The target is the DNA mismatch repair protein MutS from Spirochaetota, possibly just one domain of it.

Target sequence: MRFSSSGRVRVDEPGVFRIEPGEELDLHHFSPRDAKNLVVDFIDDARAKGLARVRIVHGRGRSVLKSITLAALAAHPAVLSFHDDKANWGATIVHINIDK

Starting nanobody, numbered sequentially along the chain: QVQLQESGGGLVQAGGSLRLSCAASGSISSFNGMGWYRQAPGKEREFVAAIFRNGATGYADSVKGRFTISRDNAKNTVYLQMNSLKPEDTAVYYCAVTGYSPRSVLYWGQGTQVTVSS

Backbone model:
Amino acid sequence: MRFSSSGRVRVDEPGVFRIEPGEELDLHHFSPRDAKNLVVDFIDDARAKGLARVRIVHGRGRSVLKSITLAALAAHPAVLSFHDDKANWGATIVHINIDK
Amino acid sequence: QVQLQESGGGLVQAGGSLRLSCAASGSISSFNGMGWYRQAPGKEREFVAAIFRNGATGYADSVKGRFTISRDNAKNTVYLQMNSLKPEDTAVYYCAVTGYSPRSVLYWGQGTQVTVSS
């Protein structure tokens, strides 16, 4: 089932918003010791919901959280690719394999 | 549908402690986290603390080391232990069912007033 209900994903539209619960994980309030497990759980949940593109916020100036995030993404079998989010400093965009 | 019932708010002196409780009922089988937010007069509602199903906890910088979130899974209840309270902590505190981001709140409680006197 594809999950595409309300969220922060916006398209050019006349007054219609789409906000995708689960499209974003925000790590900057959490201990680095929890970051790997949170990333893995989030990606697994996003894949189960059919979300092919998600965002992980790890914050600015905290290379430890970003480093942990990128390592977890590189190791996750469902992650196709990831890159910096130019629109949201301190975030990474993740592309997830949602094929059956 | 989810219903959230907060309790434990009140008036306390600076330096004191309070413990907030939030009991969740209803169709809660698919939520990922629960947390606390607060709104002071004239300010926007802000994140305070969250606890996820896997046990991970997160805190706003302004409360780290003073507040502790915990959960009783058998009762679907979260608690916020607030120690070393400051007048700046005065606000209406809201329980919430959340997604993976502070901006992804699925359900709000009605709020409970916490007032910290100097």

All structures and outcomes here are computational, with each verdict coming from a model rather than an assay.

The first variant carries A56K, Y59N and S101H. In the nanobody's CDR2, Ala56 rests against target Phe30, Asp34 and Leu38, and Tyr59 hydrogen-bonds through its backbone to target His29. In CDR3, Ser101 hydrogen-bonds to target Glu24. The variant is predicted to bind far worse, and the starting design remains the running best. The model cannot place it reliably, so any explanation is tentative, but lysine may be too long for the space alanine fills.

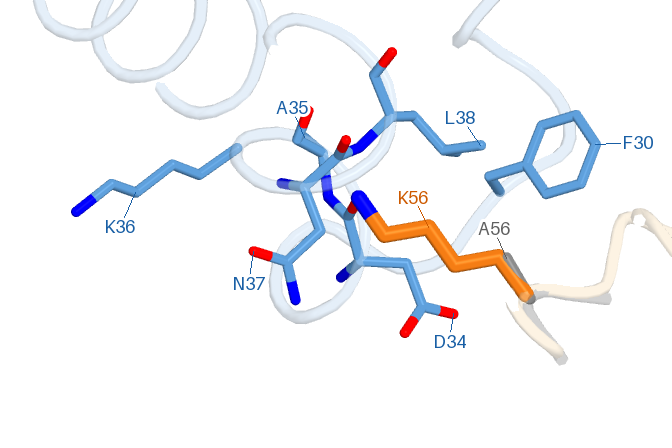
A56K overlaid on the earlier pose near target Phe30, Asp34 and Leu38, with the old side chain gray, the new one orange and target residues blue. These views use one predicted model apiece and draw its polar contacts as dashes; a bond that most other predictions lack is treated as absent in the text.

Next come N32Y, A56V and Y100D. Binder Asn32, in CDR1, grazes target Asp45 and Lys49, and Ala56 sits as before. Tyr100, in CDR3, lies against target Leu25, Phe42 and Asp45 and makes a backbone hydrogen bond with Asp26. This variant also ranks far lower and is dropped. Again no dependable pose emerges. One plausible cause is that Asp100 removes a ring from a hydrophobic patch and brings negative charge toward target Asp45.

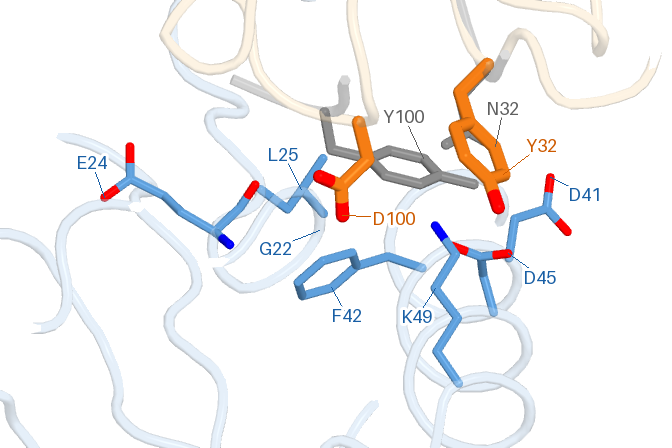
Y100D and N32Y overlaid on the earlier pose, with target Leu25, Phe42, Asp45 and Lys49.

Y100W changes that same ring, and S104D replaces a CDR3 serine with no stable target contact. The modelled interface improves greatly, making this the running best. Trp100 keeps the tyrosine's contacts, reaches target Asp41 and hydrogen-bonds to Asp45. Asp104 meets target Pro21 and hydrogen-bonds to the Gly22 backbone. Tryptophan seems well suited here, offering a broad hydrophobic face and an NH for a nearby carboxylate, though either mutation could contribute.

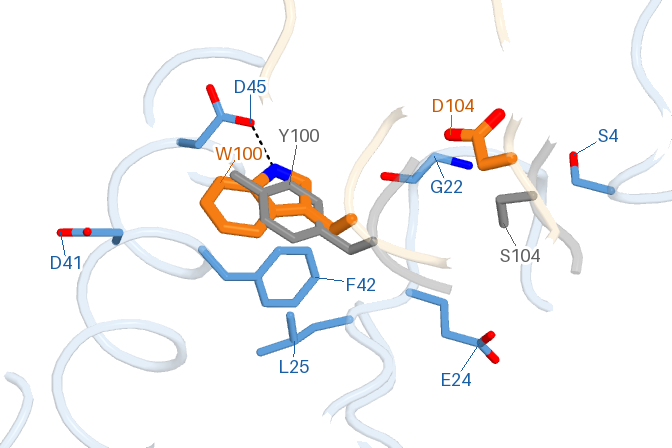
Y100W and S104D with target Gly22, Leu25, Asp41, Phe42 and Asp45.

N54T and S101Y alter two hydrogen-bonding residues: CDR2 Asn54 bonds to target Asp41, and Ser101 to target Glu24. The pair is predicted to be harmful and is not kept. Thr54 only brushes the target, while Tyr101 engages target Asp26, His29 and Phe30. The pose shifts, and binder Trp100 and Asp104 lose their hydrogen bonds to the target backbone. The ring's new contacts may come at the expense of the loop's existing fit.

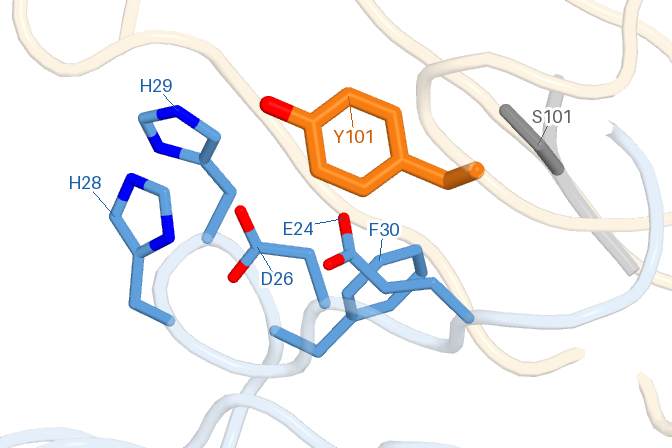
S101Y with target Glu24, Asp26, His29 and Phe30.

R103I and V105Q both lie in CDR3. Arg103 forms a salt bridge with target Glu24, close to the like charge of target Arg55, whereas Val105 has no lasting contact. The variant scores below the running best and is discarded. Ile103 leans on target Ile19 and Glu24, and Gln105 stays free of the target. Hydrophobic contact is probably a poor substitute for positive charge near this acidic stretch.

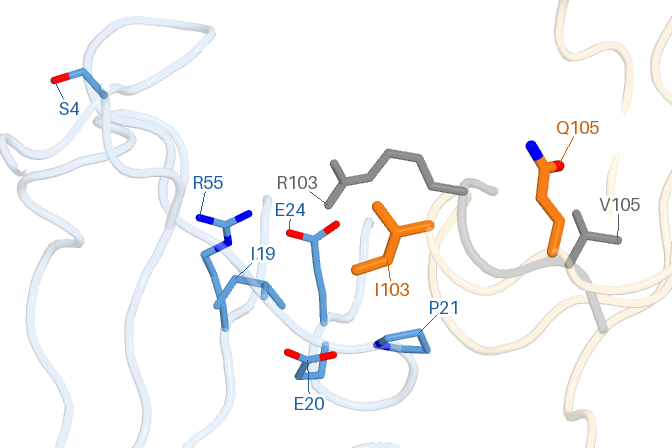
R103I and V105Q with target Ile19, Glu24 and Arg55.

Another variant combines F52I, S101F and P102I. CDR2 Phe52 lies against target Phe30 and Leu38, Ser101 bonds to target Glu24, and Pro102 rests on target Asp26. Predicted binding is far worse, so none is adopted. Ile52 keeps the same partners, but Phe101 touches target Glu24 and Asp26 without the hydrogen bond, and Ile102 moves to target His29. Binder Arg103 loses its salt bridge too. Adding bulk while removing a rigid proline likely disturbs CDR3.

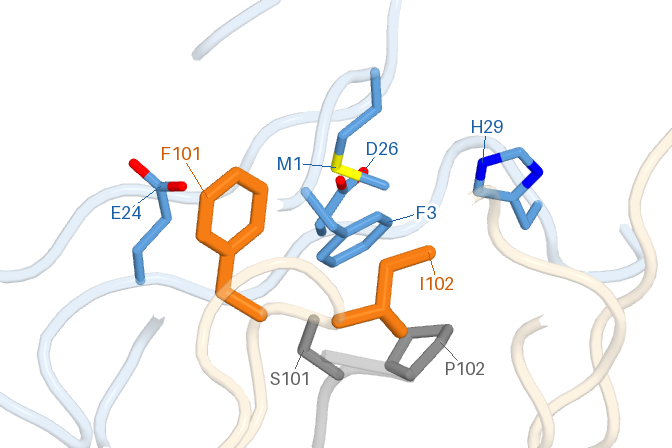
S101F and P102I with target Glu24, Asp26 and His29.

W100L and R103N replace the tryptophan spanning target Leu25, Asp41, Phe42 and Asp45 and the arginine paired with target Glu24. The modelled interface deteriorates sharply, and the running best stands. In a shifted pose, Leu100 loses target Leu25 and the hydrogen bonds to Asp26 and Asp45. Asn103 hydrogen-bonds to target Pro21 and Glu24 but carries no charge. Leucine's smaller surface and lack of a side-chain donor may explain part of the drop.

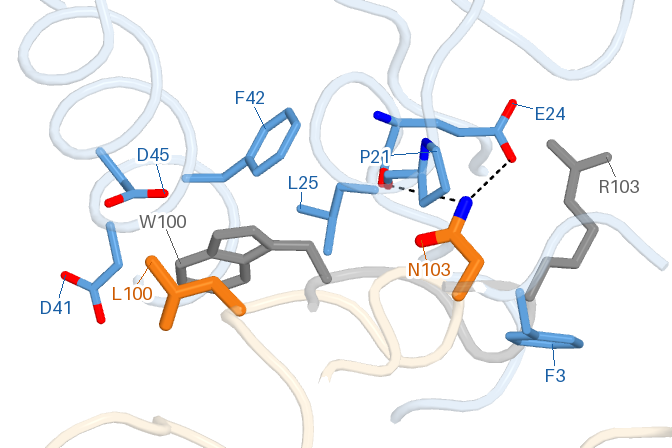
W100L and R103N with target Pro21, Glu24, Leu25, Phe42 and Asp45.

S101R and D104N change the serine bonded to target Glu24 and the aspartate at target Pro21 and Gly22. This variant ranks far lower and is set aside. It has no trustworthy pose from which to read contacts. Arginine might seem a natural partner for Glu24, but like the other large residues tried at binder position 101, it may not fit.

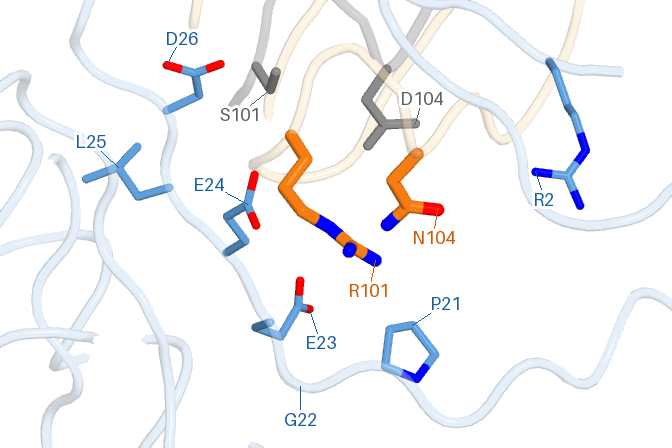
S101R and D104N with target Pro21, Gly22, Glu24 and Asp26.

In CDR2, A56S changes the alanine against target Phe30, Asp34 and Leu38, while T57M replaces a threonine that skims target His29, Phe30, Ser31 and Asp34. The variant is predicted to bind better and becomes the running best. Ser56 keeps alanine's partners and Met57 remains peripheral, so the contacts do not explain the gain.

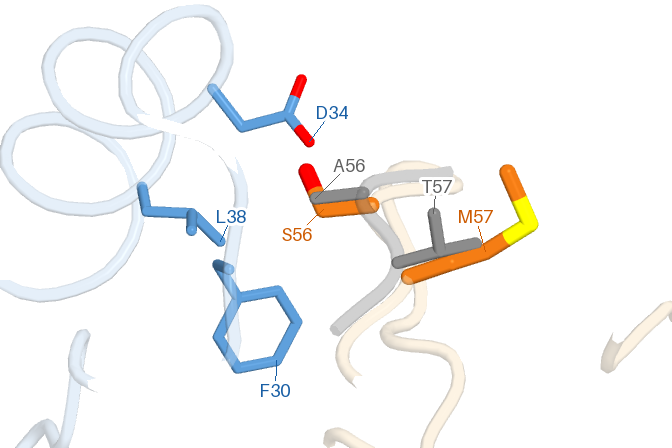
A56S and T57M with target Phe30, Asp34 and Leu38.

N32P, F52M and M57T follow. Binder Asn32 now has no regular contact, Phe52 lies on target Phe30 and Leu38, and Met57, which reverts to threonine, is at the margin. This combination scores above the running best and replaces it. Pro32 makes no stable contact, Met52 keeps both hydrophobic partners, and Thr57 stays marginal. The pose shifts, however, and CDR2 Arg53 gains a salt bridge with target Asp45. Flexible methionine or a stiffer CDR1 may let the binder settle differently, but their effects cannot be separated.

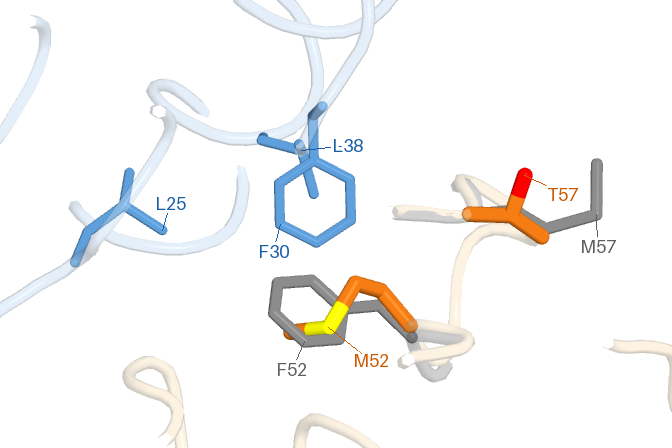
F52M and M57T with target Leu25, Phe30 and Leu38.

S56A restores alanine beside target Phe30, Asp34 and Leu38, and D104N neutralizes the aspartate at target Pro21 and Gly22. Together they are predicted to be harmless, but without a gain the running best stays. Ala56 keeps the same neighbors, while Asn104 loses steady contact. Either small residue apparently serves at 56, and the contacts of 104 look dispensable. This also casts suspicion on S101R in the earlier variant containing D104N.

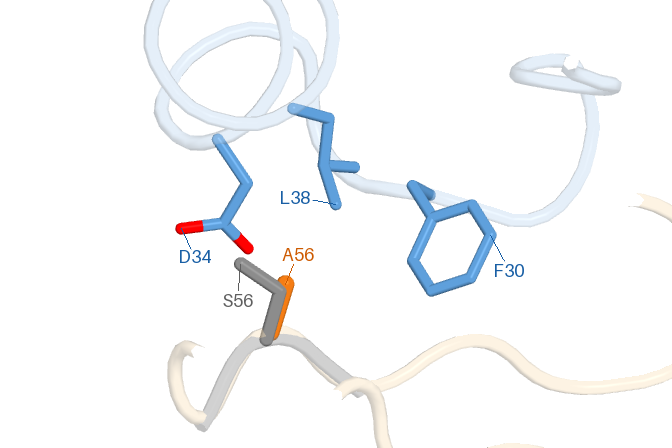
S56A with target Phe30, Asp34 and Leu38.

R53M and G58L are both in CDR2. Arg53 forms salt bridges with target Asp41 and Asp45, and Gly58 lightly contacts target His29 and Phe30. The variant scores far below the running best and is not retained. Met53 no longer engages the target. Leu58 presses on His29 and Phe30, the pose shifts, and both framework Phe47 and Tyr59 lose their interactions with target His29. Lost charge pairing and crowding at 58 are both plausible causes.

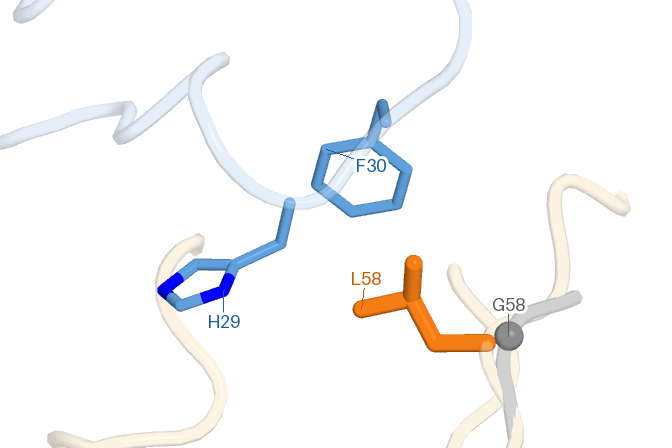
G58L near target His29 and Phe30, with the old binder overlaid on the new pose.

G58L appears again with Y59E, which replaces the tyrosine whose backbone bonds to target His29. The pair is predicted to be very harmful and is dropped. Leu58 again meets target His29 and Phe30, the pose moves, and binder Phe47 loses His29. Glu59 makes no stable contact, although binder Ser56 gains a hydrogen bond to target Asp34. The repeated displacement suggests that glycine's lack of a side chain lets this target loop sit close.

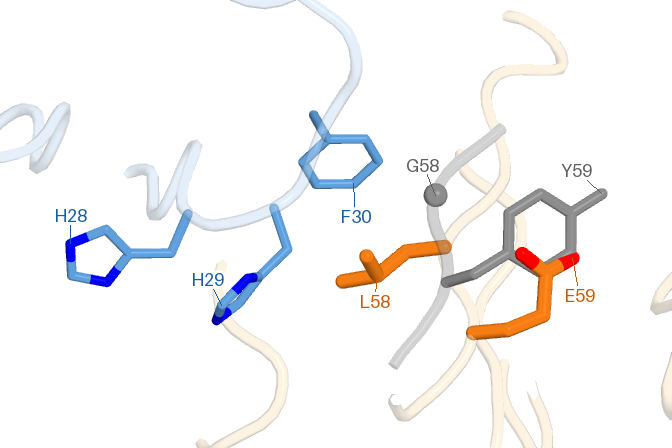
G58L and Y59E with target His28, His29 and Phe30.

T57K and Y59H change the marginal threonine near target His29, Phe30 and Asp34, and the tyrosine bonded to His29. The variant ranks about level with the running best, which is kept. Lys57 remains peripheral, and His59 only grazes target His29. Losing those hydrogen bonds seems to cost little here, which strengthens the case against Leu58 in the previous variant.

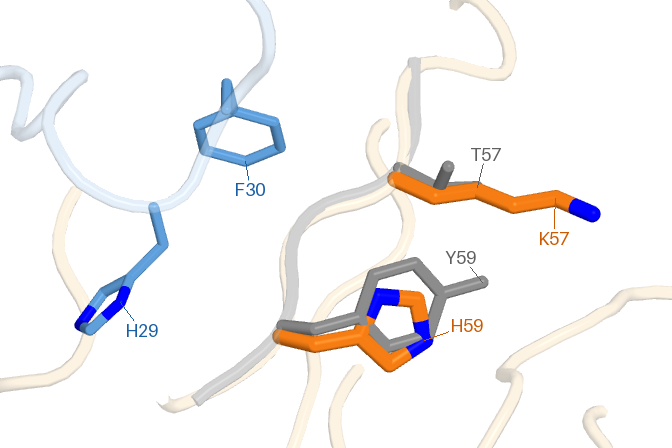
T57K and Y59H with target His29 and Phe30.

M52F, T57I and D104Y are tried together. Binder Met52 lies on target Phe30 and Leu38, Thr57 is at the edge, and Asp104 bonds to the target Gly22 backbone. The modelled interface deteriorates badly, and all three are left behind. Phe52 and Ile57 keep their predecessors' partners, while Tyr104 spreads over target Phe3, Pro21 and Gly22 without the hydrogen bond. Since Asn104 also lacked that bond, tyrosine's bulk or the return of Phe52 is a likelier cause, though the contacts do not settle it.

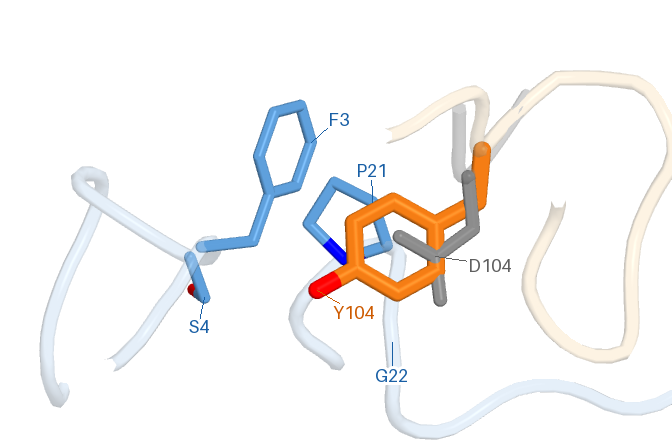
D104Y with target Phe3, Pro21 and Gly22.

S56Y, S101V and R103V span two binder loops. Ser56 sits against target Phe30, Asp34 and Leu38, Ser101 now only skims target Glu24 and Asp26, and Arg103 pairs with Glu24. The variant is predicted to bind far worse and is discarded. Tyr56 hydrogen-bonds to target Asn37 but loses Phe30. Val101 contacts target Glu24, Leu25 and Asp26, binder Pro102 loses Asp26, and Val103 forms no salt bridge. Enlarging two small residues while removing a charge probably outweighs the added contacts.

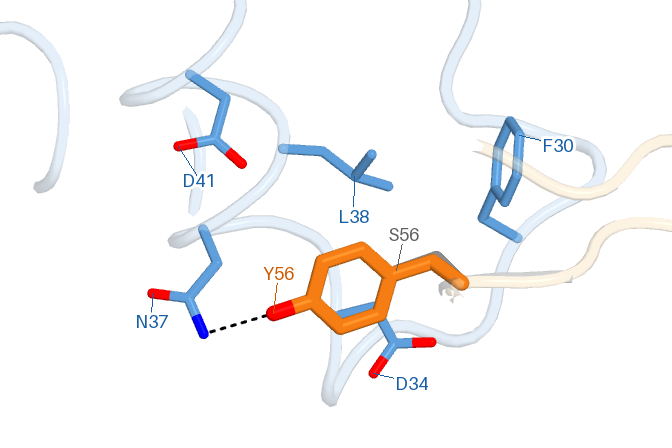
S56Y near target Phe30, Asp34, Asn37 and Leu38, with the old binder overlaid on the new pose.

R103K and D104E preserve the charges of the arginine paired with target Glu24 and the aspartate at target Pro21 and Gly22. Predicted binding is essentially unchanged, and the running best holds. Glu104 reproduces the aspartate's contacts, but Lys103 has no persistent partner. Because every variant with an uncharged residue at 103 ranked lower, positive charge may matter more than the particular salt bridge, although all those variants carried other mutations.

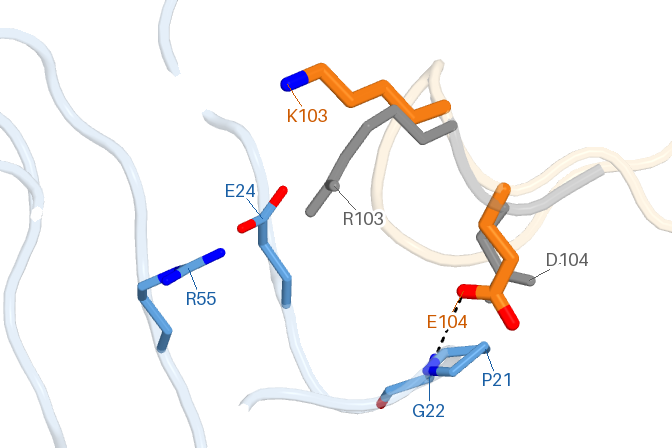
R103K and D104E with target Pro21, Gly22, Glu24 and Arg55.

The best design overall carries N32P, F52M, A56S, Y100W and S104D. It has a confidently modelled interface and is predicted to bind far better than the start.

Final sequence: QVQLQESGGGLVQAGGSLRLSCAASGSISSFPGMGWYRQAPGKEREFVAAIMRNGSTGYADSVKGRFTISRDNAKNTVYLQMNSLKPEDTAVYYCAVTGWSPRDVLYWGQGTQVTVSS

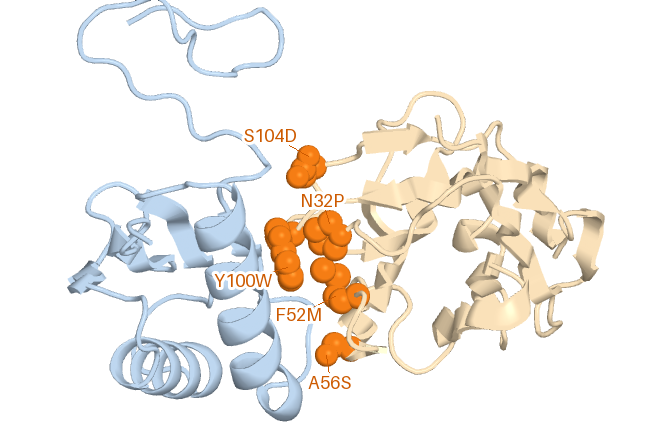
The final complex, with the target pale blue, the binder pale orange and side chains that differ from the start as orange spheres.

Since mutations were always tested in groups, the preferences at single positions are inferences. The predictions favor a large aromatic residue with a hydrogen-bond donor at binder position 100, where tryptophan covers target Leu25 and Phe42 and bonds to Asp45. They favor a hydrophobic residue at 52, methionine in the best design, against target Phe30 and Leu38. Positive charge suits the acidic surface, with Arg53 facing target Asp41 and Asp45, and arginine or lysine at 103.

Around these anchors, the predictions favor staying small: alanine or serine at binder position 56, serine at 101 beside Pro102, and glycine at 58, where target His29 approaches binder Phe47 and the Tyr59 backbone. Position 57 accepts varied side chains, 59 tolerates histidine, and 104 accepts aspartate, glutamate or asparagine. The changes to avoid are bulk at 56, 58 or 101, loss of the ring at 100, and removal of the positive charges, even when the replacement makes new contacts.